The target is YerC/YecD, a TrpR-like protein from Bacillota. Its site is mostly helical, with a short loop between two of the helices, and the binder is a 119-residue nanobody.

Target sequence: MKKELHHSGSEAFYETVLKLKDADECRHFFEDICSAHELRTIEQRFQLLYLLTCGNSYSEIEAETGASSATISRASRQLNNSHCGIAGIIARSAK

Starting nanobody: QVKLQESGGGLVQPGESLTLSCAVSVRRFLLYRIGWYRQAPGKQREMVASIFGVEITNYLDSVKGRFTVSRDNTKNTVKLQMNSLKPEDTAIYYCNAINIFSRSGDEYWGQGTQVTVSS

Predicted structure:
């Protein structure tokens, strides 16, 4: 059963993100609304998904990022179950 | 200290092949996108090929099917196989490395290697 998790800010948040003009503005926006810890966590998660999408092995990723094999495995499962096609989005932006 | 060293340039006849190599001396090589750029006399420098990881590659339209970029993460090297060379491929070829996860956009360039395809 899906609970209603919508709160009044959900649509405004995503619509605002779609209006960010460049990487600098995007970085400042997220720095304003996230703690430093939250932002580092999101960035690390993205880095793992990026490296996995690019065909890197778990050993390579562990050596280069310091992430545990358990953390990398969780990111890999997330890639495989994503509805948004995050692998396609990453591949498109890696050009 | 980061260093990029290109090798493999030279003088060839049209239709011949060359392999360029870039030795990339950086820590955390896996985090870098590596690119090959070229600059002909009187022209702007242009991206020829780039690679991130093993499989994420991009090519200038005019070299697609003739050039192949590949990467060896154990040797920290990137190669550009250039087949069916044409006089218009004559240029200085530069290796470029950028850490795509760095906030400062750490970007490094090699000194270049000359490729000349005789007309």
């Amino acid at each position: 059963m899906k609970k209603e998790l919508h709160h009044s800010g959900s649509e405004a948040f995503y619509e605002t993100v779609l209006k960010l003009k460049d990487a600098d503005e995007c970085r400042h926006f997220f720095e304003d609304i996230c703690s430093a810890h939250e932002l580092r966590t999101i960035e690390q998660r993205f880095q793992l998904l990026y490296l996995l999408t690019c065909g890197n092995s778990y050993s390579e990723i562990e050596a280069e990022t310091g992430a545990s094999s358990a953390t990398i495995s969780r990111a890999s499962r997330q890639l495989n179950n994503s509805h948004c096609g995050i692998a396609g989005i990453i591949a498109r932006s890696a050009k | 200290q980061v260093k990029l060293q290109e090798s493999g340039g030279g003088l060839v006849q049209p239709g011949e092949s060359l392999t360029l190599s870039c030795a990339v001396s950086v820590r955390r090589f896996l985090l870098y996108r590596i690119g090959w750029y070229r600059q002909a006399p009187g022209k702007q420098r242009e991206m020829v090929a780039s690679i991130f990881g093993v499989e994420i590659t991009n090519y200038l339209d005019s070299v697609k099917g003739r050039f192949t970029v590949s990467r060896d993460n154990t040797k920290n090297t990137v190669k550009l196989q250039m087949n069916s060379l044409k006089p218009e491929d004559t240029a200085i070829y530069y290796c470029n490395a950028i850490n795509i996860f760095s906030r400062s956009g750490d970007e490094y360039w090699g000194q270049g290697t000359q490729v000349t395809v005789s007309s």

Residues are numbered sequentially along each chain, with no antibody scheme. All structures and mutation effects here are computed, not measured. Mutations are always in the binder, and each candidate is compared with the parent sequence, the best design so far.

## Candidate 1

Following R28K/L30G/R33I/G53A, how does the binder compare with its parent? It is predicted to bind worse, and its pose is uncertain. In the parent's CDR1, Leu30 rests against the target's Leu51, Asn56, Glu60 and Glu64. Glycine has no side chain to fill that space, a plausible cost, though any of the four mutations could contribute.

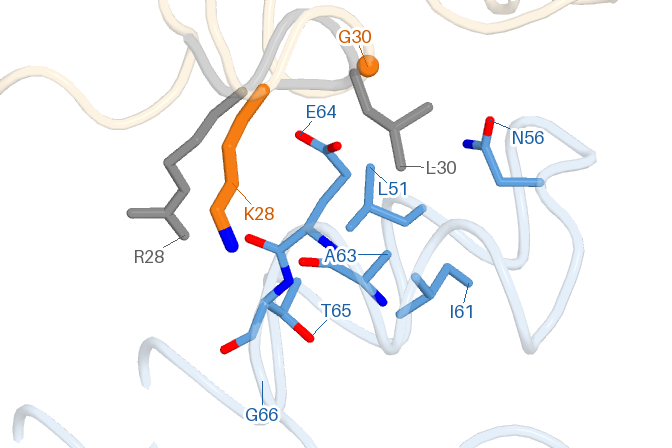
L30G/R28K overlaid on the parent's pose near target Leu51, Asn56 and Glu64, with old side chains gray, new ones orange and target residues blue. The close-ups each come from a single predicted structure, whose polar contacts are dashed; the text goes by what most predictions agree on, which may be fewer bonds.

## Candidate 2

Does L30I/R33K/F52A/E55V make the binder attach better? Yes, the prediction improves, and this becomes the parent sequence. Ile30 keeps leucine's contacts. Lys33 hydrogen-bonds to the backbone of target Ala94 and Lys95, which arginine only grazed.

In CDR2, Ala52 gives up phenylalanine's packing against target Tyr50, Leu51 and Cys54. Val55, however, nestles against the target's Cys54 and Gly55 and makes a backbone hydrogen bond with Cys54, which glutamate hardly reached. The smaller residue at 52 may let the loop settle closer, but no mutation is tested alone.

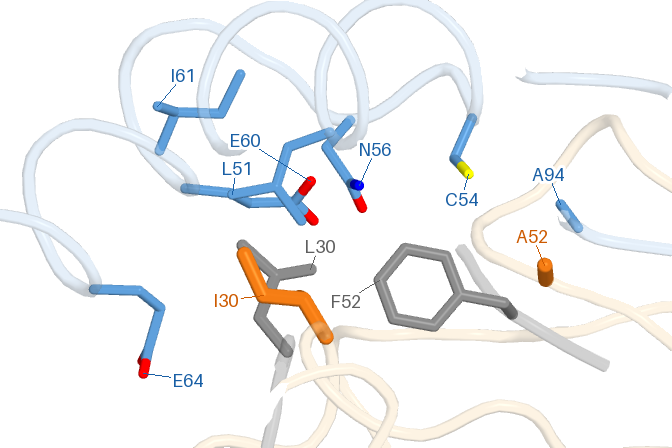
L30I/F52A beside target Leu51, Cys54 and Glu64.

## Candidate 3

Is G53V/I56F a neutral change? No, it is predicted to be strongly detrimental, with no reliable pose. Both mutations enlarge CDR2, where Gly53 skims the target's Cys54 and Asn56, and Ile56 sits against its Cys54, Ala91 and Ala94. Crowding is a possible cause.

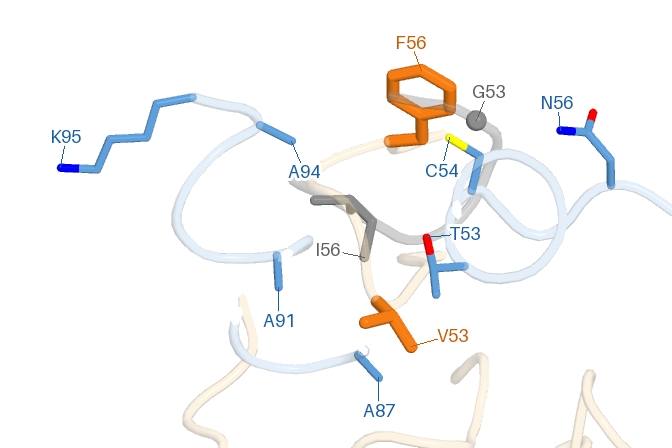
G53V/I56F near target Cys54, Ala91 and Ala94.

## Candidate 4

Does R28G/R103Y hurt binding? No, it greatly helps predicted binding, and both mutations carry forward. In CDR3, Arg103 placed a positive charge beside the target's Arg27. Tyrosine keeps that contact, presumably without the repulsion.

Gly28 gives up a salt bridge to target Glu64, leaving a backbone hydrogen bond, while the binder's Ile30 now also reaches target Ile61. Either mutation, or both, could supply the gain.

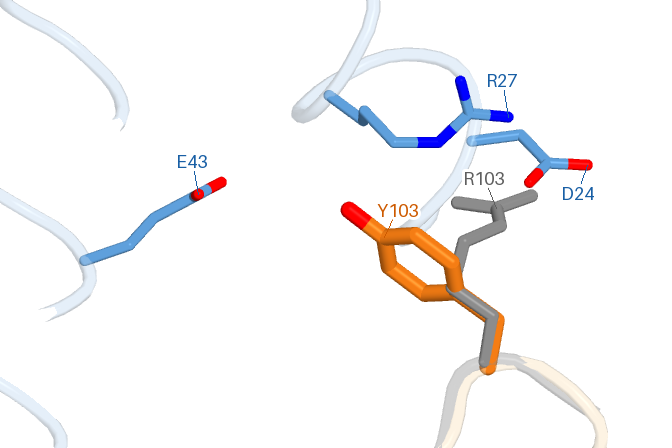
R103Y beside target Asp24, Arg27 and Glu43.

## Candidate 5

How does I30K/I56S change binding? It sharply erodes predicted binding and leaves the pose unresolved. Two hydrophobic side chains become polar: Ile30 lay against the target's Leu51 and Ile61, and Ile56 against its Cys54, Ala91 and Ala94. Losing that nonpolar packing is a likely cost.

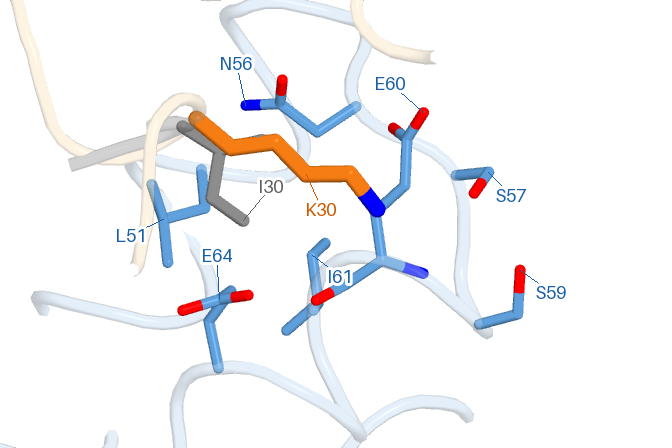
I30K overlaid on the parent's pose near target Leu51, Glu60 and Ile61.

## Candidate 6

How does I30R/A52V/I100S/F101Y compare with the parent? It is expected to bind far worse, with no dependable pose. Position 30 gains a charge and 52 gains bulk. CDR3 also becomes more polar where Ile100 and Phe101 met the target's Tyr50. These effects cannot be separated.

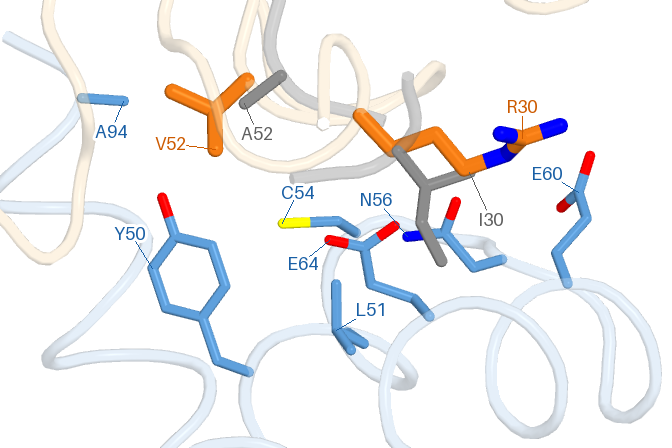
I30R/A52V near target Leu51, Cys54 and Glu64.

## Candidate 7

Does the binder attach better after I30H/L31W? No, it is predicted to attach much less well, and its placement is unclear. Ile30 and Leu31 both leaned on the target's Leu51, and rigid rings may fit there less easily than aliphatic side chains.

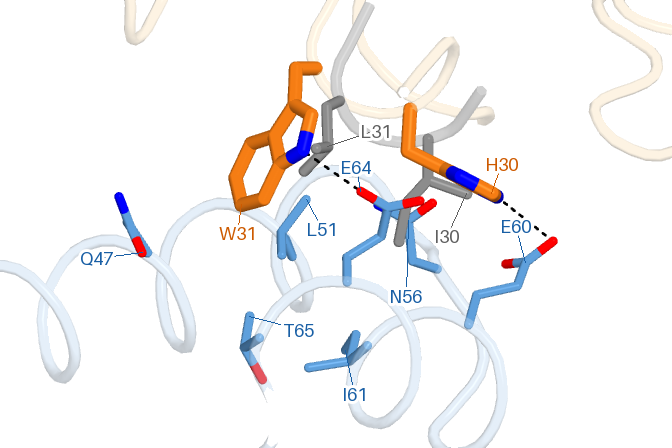
I30H/L31W around target Leu51, Ile61 and Glu64.

## Candidate 8

Is L31G/A52H/T57Y/I100M neutral? No, predicted binding falls steeply. His52 gains a hydrogen bond to target Tyr50 and packs against it and Cys54. But Gly31 loses the target's Leu51, Met100 only brushes its Tyr50, and Tyr57 finds no lasting partner. The binder's framework Asn73 also loses a hydrogen bond to target Glu60. The new contacts apparently cannot repay these losses.

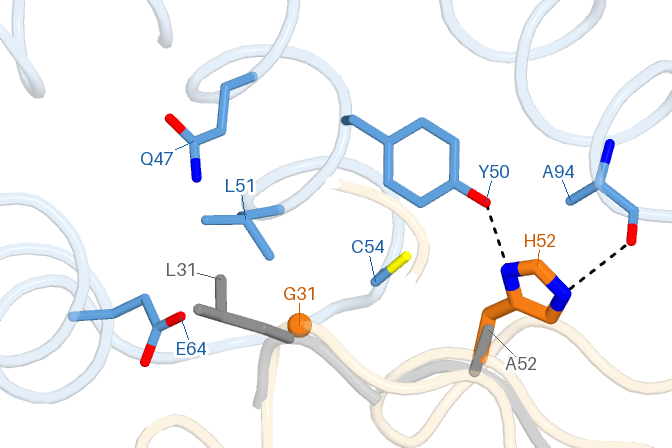
A52H/L31G near target Tyr50, Leu51 and Cys54.

## Candidate 9

Does I30R/F101L hurt binding? Yes, badly in the prediction, which yields no trustworthy pose. Arginine at 30 could in principle pair with the target's Glu60 or Glu64, but it displaces isoleucine from a partly hydrophobic patch. Leu101 meanwhile removes the ring that lay against target Gln47, Tyr50 and Leu51.

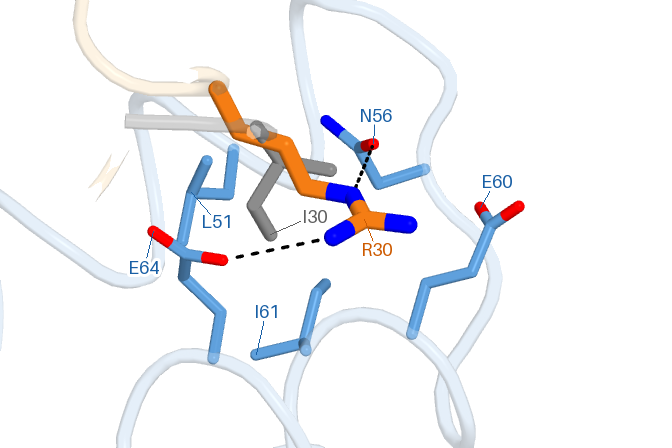
I30R near target Leu51, Glu60 and Glu64.

## Candidate 10

What does N58D/I100V do to binding? It boosts predicted binding, giving a new parent sequence. The contacts do not reveal why: Asp58 still touches target Lys95, and Val100 still touches target Tyr50. Aspartate's negative charge may suit the lysine, although no salt bridge appears.

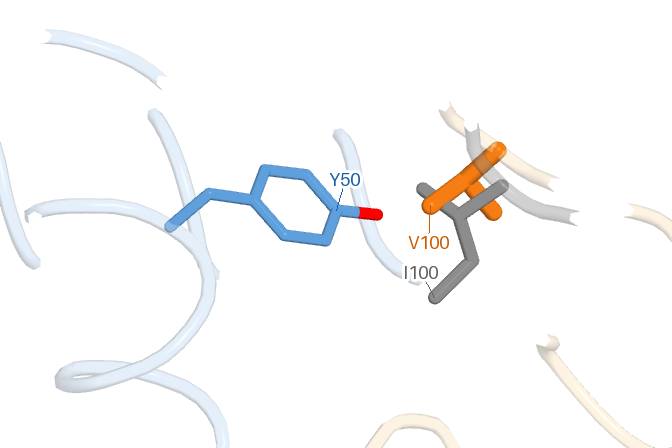
I100V beside target Tyr50.

## Candidate 11

Following V54T/T57E, how does the binder compare? It is predicted to bind comparably, so the parent stays. Thr54, similar in shape to valine, keeps the backbone hydrogen bond to target Cys54 and trades packing against target Gly55 for a hydrogen bond to its backbone. Glu57, like threonine, hardly reaches the target's Lys95.

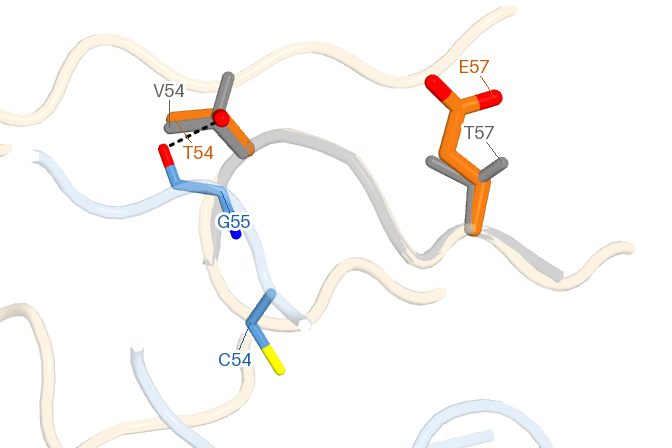
V54T/T57E near target Cys54 and Gly55.

## Candidate 12

Does G28N/I30Y improve attachment? No, the computed attachment is much weaker. Asn28, like glycine, only grazes target Glu64. Tyr30 keeps the target's Glu60 and Glu64 but loses its Leu51, Asn56 and Ile61, and the binder's Asn73 loses a hydrogen bond to target Asn56. The contacts suggest that tyrosine fits poorly here.

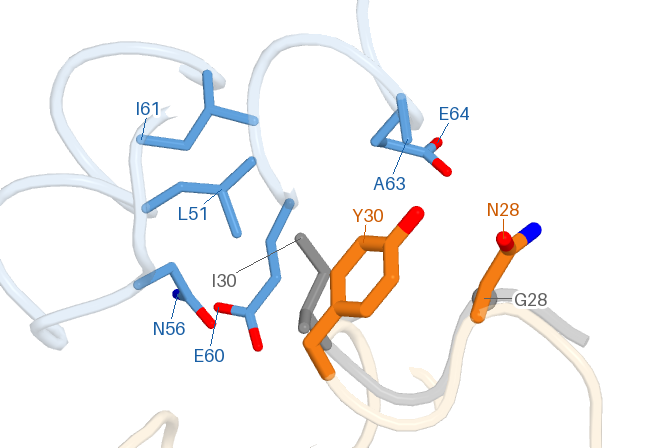
G28N/I30Y near target Leu51, Ile61 and Glu64.

## Candidate 13

Is G28L/I30Y/V54P/I56L neutral? No, it is modelled as highly detrimental, without a settled pose. Tyrosine again replaces Ile30, and leucines alter positions 28 and 56. Proline lacks a backbone NH and restricts the chain, so it could disturb the bond between the binder's position 54 and target Cys54.

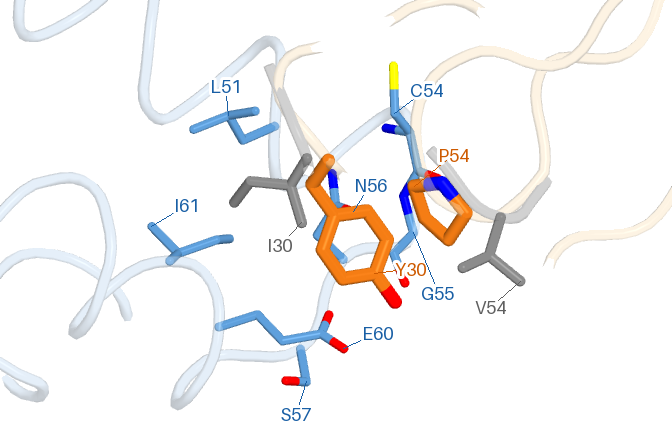
I30Y/V54P overlaid on the parent's pose near target Leu51, Cys54 and Gly55.

## Candidate 14

Does G28A/S50R/G53S/I56V hurt? Yes, predicted binding drops sharply. Ala28 and Arg50 remain peripheral, and Val56 trades target Ala91 for Lys95. Ser53 gains a hydrogen bond to the backbone of target Cys54, but the binder's Val54 and Val55 both lose theirs. Disrupting that backbone pairing probably outweighs the new bond.

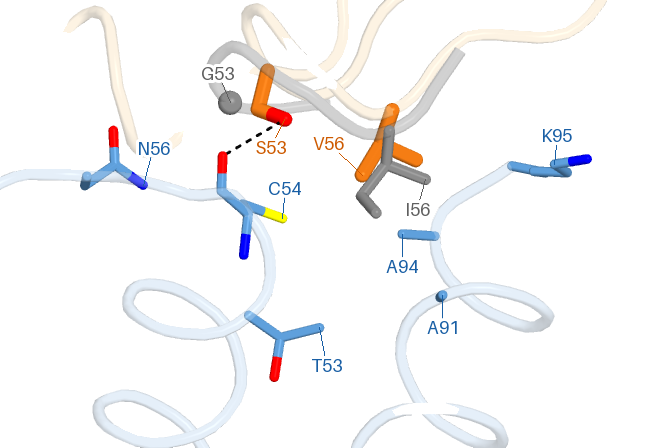
G53S/I56V near target Cys54, Ala94 and Lys95.

## Candidate 15

How does S50N/F101L affect binding? It severely weakens predicted binding, for reasons the contacts leave unclear. Asn50 loses only a faint touch on target Lys95. Leu101 keeps the target's Gln47, Tyr50 and Leu51 and even adds its Phe46. An aromatic ring may pack better here, or asparagine may unsettle CDR2.

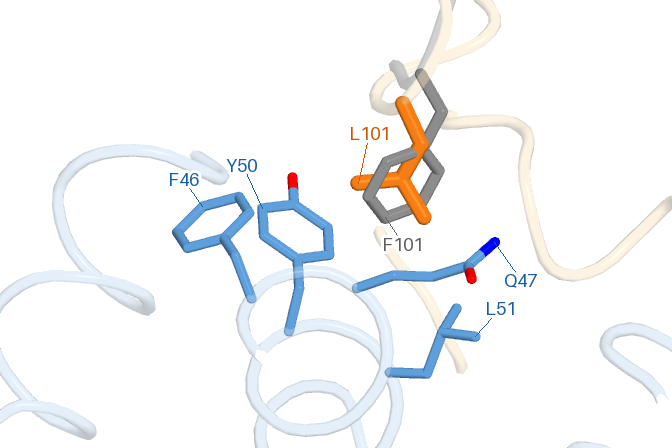
F101L among target Phe46, Gln47, Tyr50 and Leu51.

## Candidate 16

How does K33R/V54I/D58S/F101R compare with the parent? It is predicted to bind far worse, with an uncertain pose. The mutations replace Lys33, which bonded to the target's backbone, enlarge position 54, remove the negative charge near target Lys95, and put a positive one beside target Tyr50 and Leu51. Any could contribute.

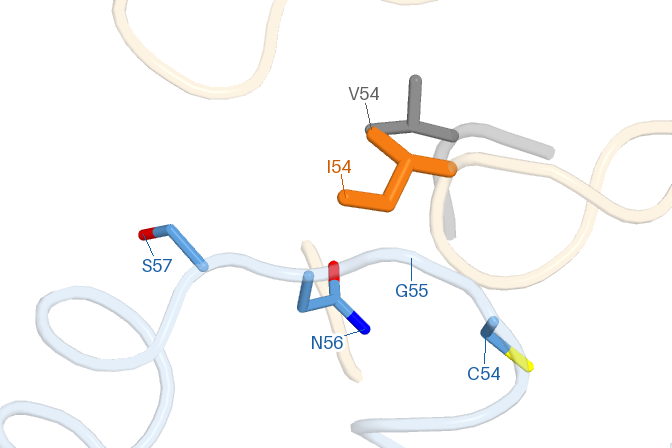
V54I overlaid on the parent's pose near target Cys54 and Gly55.

## What this target wants

The best design is candidate 10, carrying R28G/L30I/R33K/F52A/E55V/N58D/I100V/R103Y. It is predicted to bind far better than the start, with moderate confidence in its interface.

Final sequence: QVKLQESGGGLVQPGESLTLSCAVSVRGFILYKIGWYRQAPGKQREMVASIAGVVITDYLDSVKGRFTVSRDNTKNTVKLQMNSLKPEDTAIYYCNAINVFSYSGDEYWGQGTQVTVSS

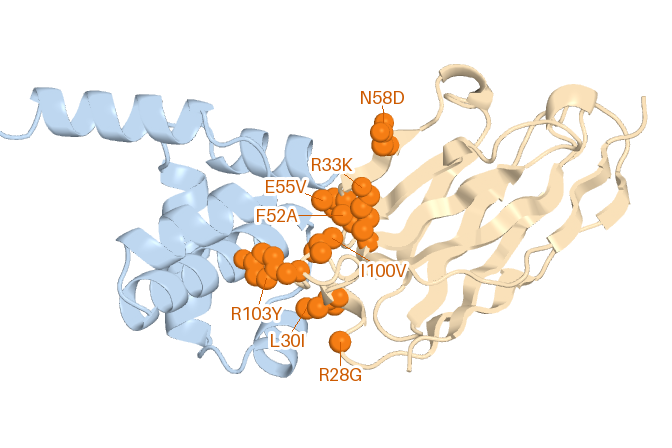
The final complex, with the target pale blue, the binder pale orange and mutated side chains as orange spheres.

In CDR1, the predictions favor aliphatic Ile30 and Leu31 against the target's Leu51, with Lys33 reaching the backbone of its Ala94 and Lys95. In CDR2, they favor small residues at 52 and 53, valine or threonine at 54 and valine at 55 for backbone pairing with target Cys54. Ile56 covers the target's Ala91 and Ala94, Asp58 sits by its Lys95, and framework Asn73 bonds to its Asn56 and Glu60. In CDR3, the preferred set is Val100 and aromatic Phe101 against target Tyr50, with uncharged Tyr103 beside target Arg27 and hydrogen-bonded to Glu43.

The predictions argue against glycine, charges or rings at binder position 30, extra bulk at 53, replacing Phe101, and a positive charge facing target Arg27. Because every candidate combines mutations, each single-position preference remains an inference.